# Side-chain chemistry at a helical site on MobC

The site examined here, on a MobC family plasmid mobilization relaxosome protein from Brachybacterium, is a largely helical surface where hydrocarbon side chains lie among charged and polar ones. A binder must cover the former without stranding the latter away from water or a partner. All structures and binding changes described here were computed, and none was measured.

Target sequence: MVKLTDAEFAFLEALSEAQGVSKQAVLMRAVLTGGTDAAARYEQLLEALSRARFQLATVANNVNQLAFQANSFARGSNEPVSEDDVRAVMREVRSMIDRVDAIAGRIGGEDDR

Starting minibinder, two helices joined by a proline-rich loop: DEREELIAEVIELARELRELAGELRELLAEFERTAPRPPSIEELAEQVDEFDRALERLLRVAERELERRRRER

Backbone model:
Amino acid sequence: MVKLTDAEFAFLEALSEAQGVSKQAVLMRAVLTGGTDAAARYEQLLEALSRARFQLATVANNVNQLAFQANSFARGSNEPVSEDDVRAVMREVRSMIDRVDAIAGRIGGEDDR
Amino acid sequence: DEREELIAEVIELARELRELAGELRELLAEFERTAPRPPSIEELAEQVDEFDRALERLLRVAERELERRRRER
């Protein structure tokens, strides 16, 4: 049984959706047919992309918690953190995650053609 | 070729993500100026730094793969 980190699992799920096949099929393709030179060469690129996606998602979750904590903590102060500024940053983060997932799917699906 | 274009798109995306990391650092600095510092700000700043380091690694790998493919053509 292969143990995957949370980032690797999320990335595998994105590949499965982009290729329109199950997660098992993605893995078997990589081993049996996608185990070509292309799949091996992109392994480090996909890993690096997966790590970056994971860190971004982690930061995004914690920015929301920090904003809530800071505003609660600062209610006795004159300048609470702007919820609109936090929302704007979080929308940008979400957009970037979508772009990472789309590119990852294109990289993983390129060998099908 | 098509793979070369995808790698170039990864490089551009990584550069845009590093700009986002800078925006996150500025947002954290605003939290520090507007309220007493909760303990989690230091952890979040470290996580932004880890994000930026992951992006540096992504750029290195992508640029290396792009150069390799150009030499093979």

Each step was made on the running best. Swapped residues belong to the binder, and the partners they touch belong to the target.

## Step 1

Leu17Asp and Leu20Phe replaced leucines against target Met96, Leu58Phe one against Ala48 and Leu49, and Glu65Met a glutamate grazing Arg41. The variant was predicted to perform far worse than the running best. No reliable pose emerged; charge or bulk among nonpolar contacts may have been responsible.

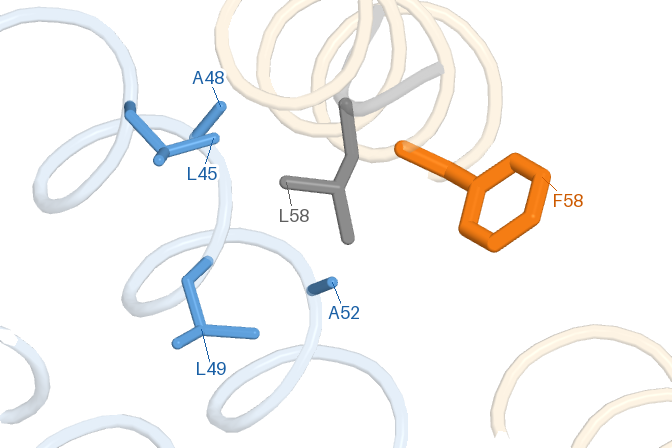
Leu58Phe on the earlier pose near Ala48 and Leu49, with the old side chain gray, the new orange and target residues blue. In every panel, a dashed line is a polar contact in that particular model; some don't hold up in repeat predictions, and the text doesn't count them.

## Step 2

Arg3Glu reversed a charge paired with target Glu110, alongside Thr34Asn at Glu79, Leu44Ile at the patch around Val59, and Ala62Met near Leu45. The predicted binding call was a large loss. The binder could not be confidently placed, and repulsion from Glu110 was one possible cause.

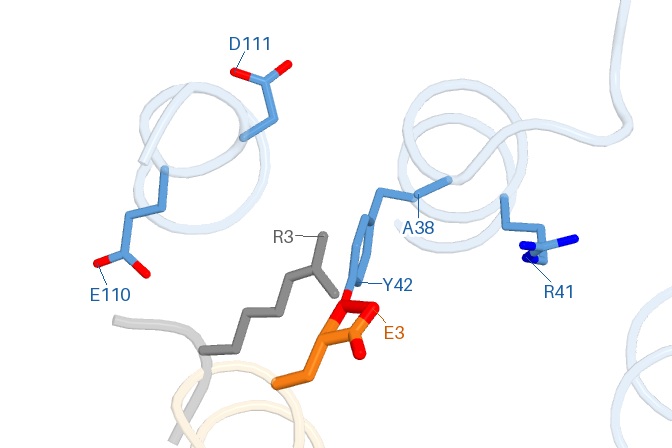
Arg3Glu with target Arg41, Tyr42 and Glu110.

## Step 3

Glu16Leu altered a first-helix salt bridge partner of target Arg99. Modelled binding was sharply diminished. The pose became uncertain, probably because leucine could not balance the arginine's charge.

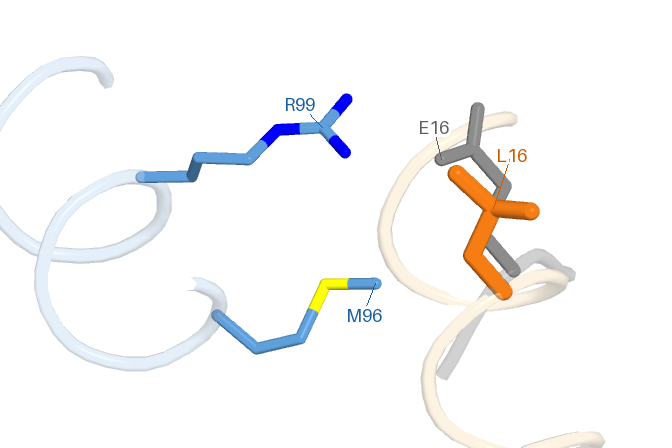
Glu16Leu with target Met96 and Arg99.

## Step 4

Leu20Val shortened a first-helix side chain resting on target Glu92, Val93 and Met96. This variant was expected to fare far worse than the running best. No dependable pose remained. Valine is also nonpolar, so leucine's reach and shape likely mattered.

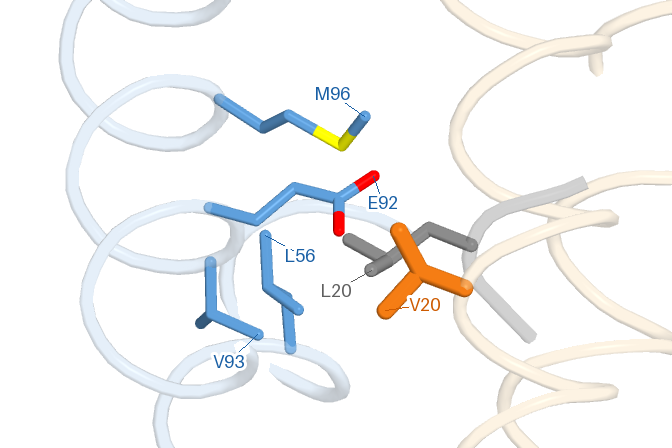
Leu20Val with target Glu92, Val93 and Met96.

## Step 5

Ile41Glu, at the start of the second helix, changed a residue lying against target Leu66. The computed call was a heavy loss. The complex was left unresolved, perhaps because a carboxylate is costly to shield from water beside a leucine.

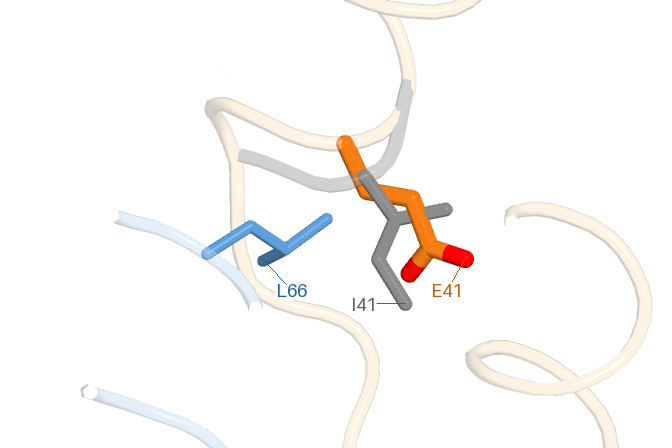
Ile41Glu with target Leu66.

## Step 6

Glu9Pro replaced a salt bridge partner of target Arg106, and Pro36Leu a loop residue on Phe73. Glu2His changed a position without steady contact, and Ala62Trp one skimming Leu45. Predicted binding was greatly diminished. No trustworthy pose was found; proline may have disrupted the first helix, though its effect was not isolated.

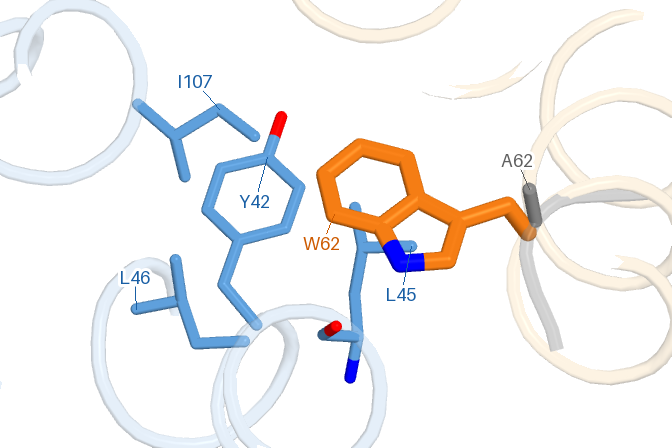
Ala62Trp on the earlier pose near target Tyr42 and Leu45.

## Step 7

Leu20Tyr, Phe31Ser, Pro36Val and Ile41Tyr changed residues touching, respectively, target Met96, the Leu66 and Val81 patch, Phe73, and Leu66. The variant performed far below the running best in the prediction. The binder shifted: Tyr20 met Ala60, Tyr41 met Val81 and Val86, and Ser31 and Val36 had no steady partners. The salt bridges to Arg99 and Arg106 disappeared, suggesting that the new packing was a poor exchange.

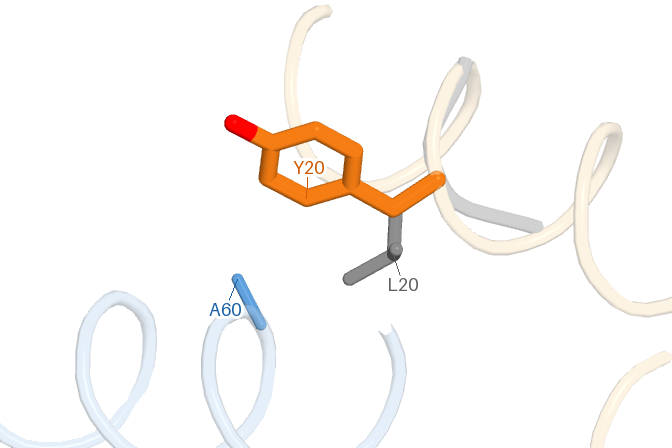
Leu20Tyr with target Ala60, the old binder laid onto the new pose.

## Step 8

Phe31Leu and Val48Ala trimmed residues against target Leu66 and Val59, while Leu55Met and Leu58His altered those near Ala52 and Leu49. The predicted call was a steep loss. No pose was credible, possibly reflecting thinner packing or polar histidine on a nonpolar surface.

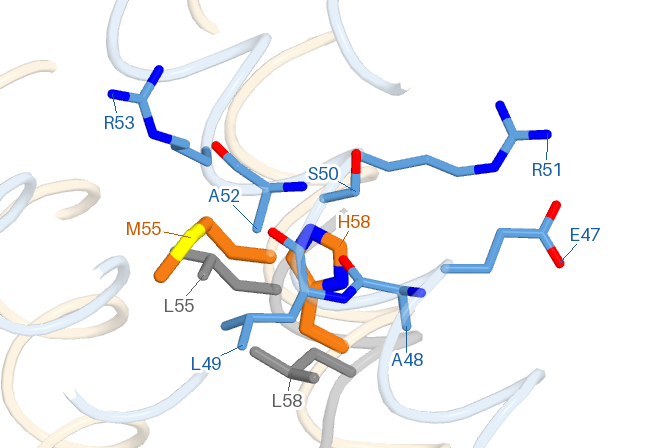
Leu58His and Leu55Met on the earlier pose near target Ala48, Leu49 and Ala52.

## Step 9

Val10Phe enlarged a residue grazing target Leu45, Ile103 and Ile107. It came with Thr34Gln at Glu79, and Arg68Lys and Arg69Met near Arg41. Computed binding was severely diminished. The binder's placement was uncertain; the new ring may have crowded the interface.

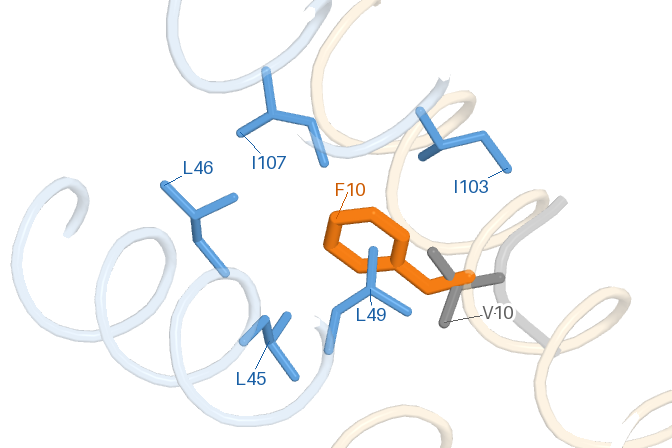
Val10Phe with target Leu45, Ile103 and Ile107.

## Step 10

Glu16Asp shortened the partner of target Arg99, and Glu23Ala removed a like charge near Glu92. Phe31Leu and Leu58Phe resized residues against Leu66 and Leu49. The variant was predicted to do much worse than the running best. Without a reliable pose, the shorter acid and altered packing both remained suspects.

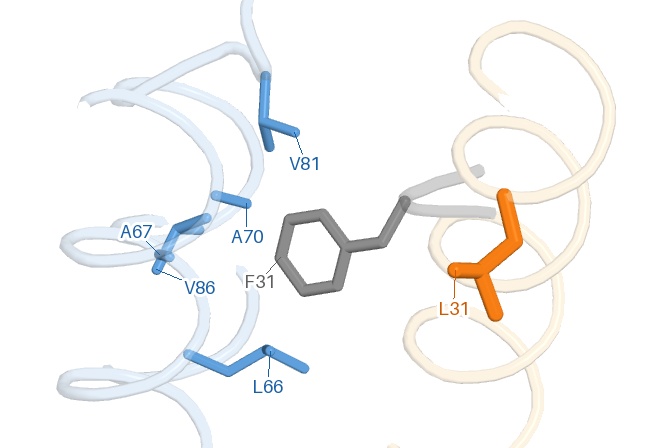
Phe31Leu on the earlier pose near target Leu66, Ala67 and Val81.

## Step 11

Ser40Lys replaced a loop serine hydrogen-bonded to target Gln69. The predicted call was a gain, and the swap was carried forward. Lys40 had no steady partner, so the contacts did not explain the improvement.

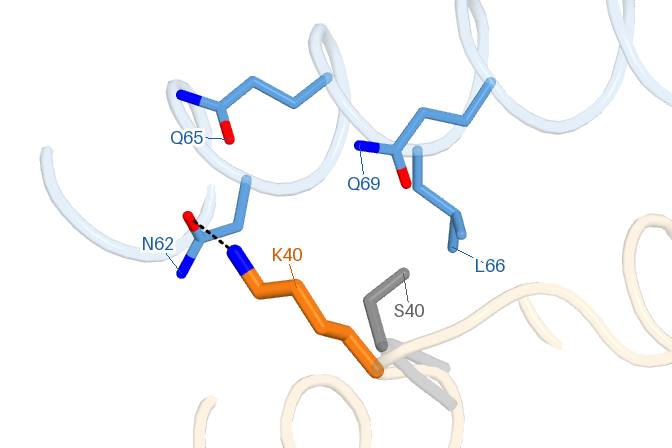
Ser40Lys with target Gln65, Leu66 and Gln69.

## Step 12

Glu16Tyr and Glu72Ile replaced acids paired with target Arg99 and Arg41, while Leu20Met and Phe31Trp changed residues against Met96 and Leu66. Modelled binding was strongly diminished. No secure pose emerged, consistent with steps 3 and 4, where changing position 16 or 20 alone had sufficed.

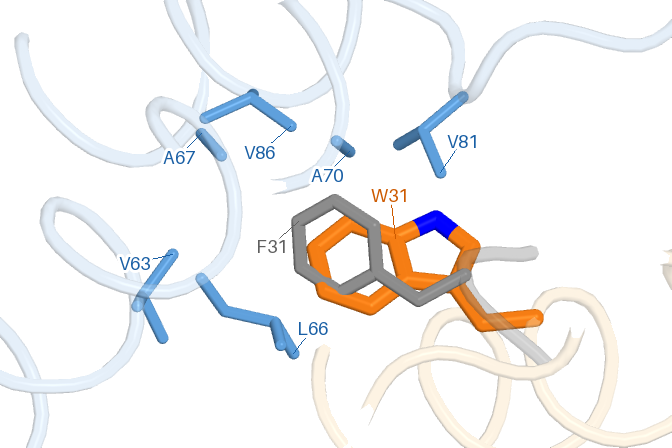
Phe31Trp with target Val63, Leu66 and Val81.

## Step 13

Glu30Gln neutralized an acid near target Asp85. Thr34Ala and Ala35Met changed residues brushing the Glu79 to Val81 loop and Ala70, and Val61Leu one against Gln44 and Leu45. The variant was predicted to outperform the running best, and all four swaps were kept.

Gln30 hydrogen-bonded to Asp85 and the Ser82 backbone, Ala34 met Pro80, Met35 covered Leu66 and Ala70, and Leu61 retained Gln44. Trading repulsion for hydrogen bonds and extending the loop's packing plausibly helped, although neither was tested alone.

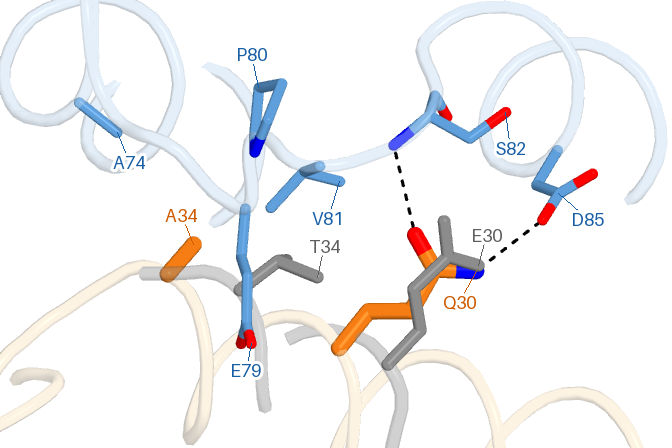
Thr34Ala and Glu30Gln with target Pro80, Ser82 and Asp85.

## Step 14

Phe31Leu, now alone, replaced a ring touching target Val63, Leu66, Ala67, Ala70 and Val81. The computed call was essentially no change, and Phe31 stayed. Leucine kept Leu66, Ala67 and Val81, while binder Leu27 and Leu28 took up Val63, though packing on Val59 receded. Neighbors apparently compensated, hinting that other swaps drove the losses in steps 8 and 10, albeit on an earlier design.

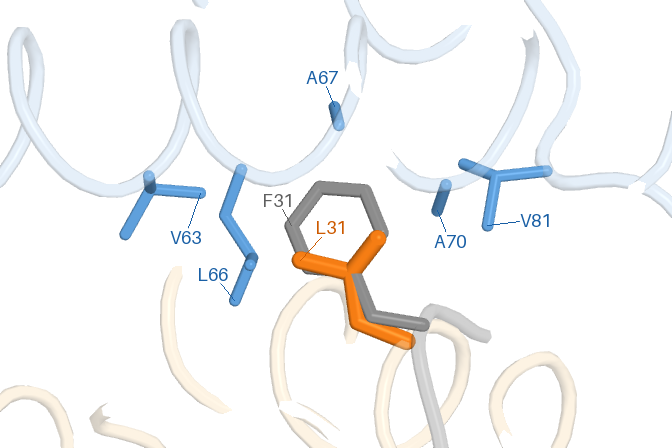
Phe31Leu with target Val63, Leu66, Ala67, Ala70 and Val81.

## Step 15

Pro39Leu changed a loop residue resting on target Leu66. Predicted binding was roughly preserved, and the running best stood. Leu39 made no lasting contact and binder Ala34 left Pro80, suggesting that these contacts contributed little.

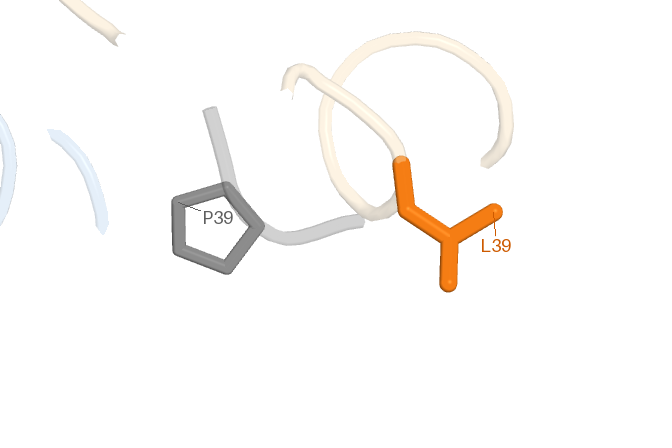
Pro39Leu, with the old binder laid onto the new pose.

## Step 16

Glu65Leu and Arg68Gln replaced, respectively, a salt bridge partner and a like-charged neighbor of target Arg41. Gln47Asn shortened a residue hydrogen-bonded to Asn62, and Arg33Tyr changed one grazing Glu79. The variant was expected to perform far worse than the running best.

Leu65 lay against Arg41 and Leu45, but Asn47 and Gln68 made only glancing contact and Tyr33 nothing steady. Binder Leu20 also left Leu56 and Met96. The added packing seemingly could not offset these losses and the broken polar pairs.

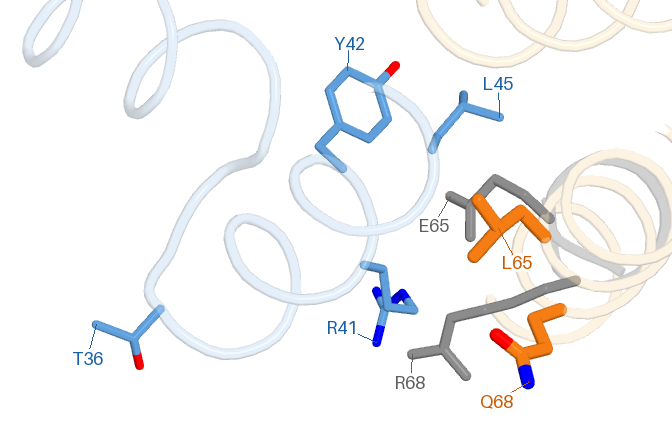
Glu65Leu and Arg68Gln with target Arg41, Tyr42 and Leu45.

## Step 17

Leu44Thr changed a second-helix residue against target Val59, Asn62 and Val63, and Glu9Asp shortened the partner of Arg106. Ile7Met altered a residue skimming Tyr42, and Glu5Arg one with no steady contact. The predicted call was a gain, and all four swaps were retained.

Thr44 kept Val59 and hydrogen-bonded to Asn62, Met7 reached Leu45, Asp9 preserved the salt bridge, and Arg5 grazed Arg106. Threonine's methyl and hydroxyl may suit this mixed surface, but the credit could not be apportioned.

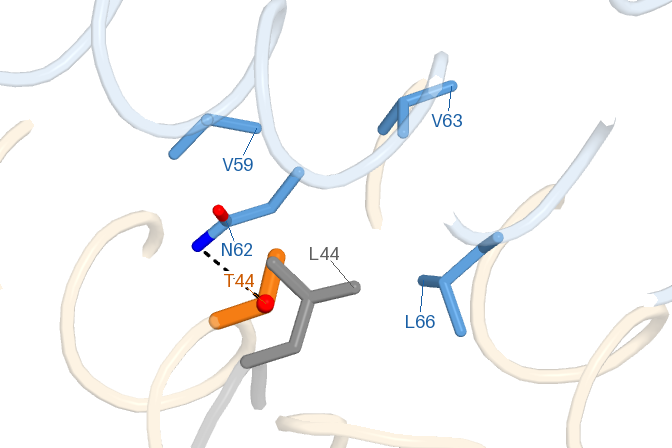
Leu44Thr with target Val59, Asn62, Val63 and Leu66.

## What the target wants from a binder

The best design combined steps 11, 13 and 17. It was predicted to bind far better than the start, with a confidently modelled interface.

Final sequence: DERERLMADVIELARELRELAGELRELLAQFERAMPRPPKIEETAEQVDEFDRALERLLRLAERELERRRRER

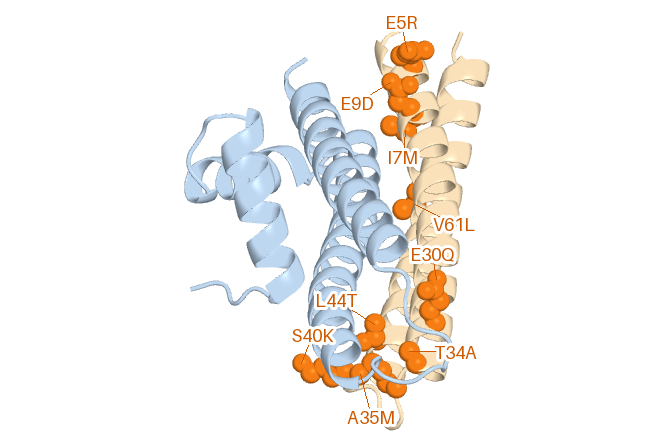
The final complex, with the target pale blue, the binder pale orange and side chains differing from the start as orange spheres.

The predictions favored a nonpolar core, with binder Leu13, Leu17, Leu20, Leu24 and Leu27 along the target helix from Val89 to Ile103, and Val48, Phe51 and Leu58 along the stretch from Ala48 to Val59. Single swaps most clearly supported leucine at 20, glutamate at 16 opposite Arg99, and a nonpolar residue at 41. Position 31 accepted phenylalanine or leucine, and lysine was preferred to serine at 40 for reasons that remained unclear.

Grouped swaps gave weaker support for acids at 9 and 65 facing target arginines, glutamine at 30 beside Asp85, Thr44 and Gln47 at Asn62, and methionines at 7 and 35. The modelling argued against shortening Leu20, charging position 41, or exchanging salt-bridging acids for hydrocarbon.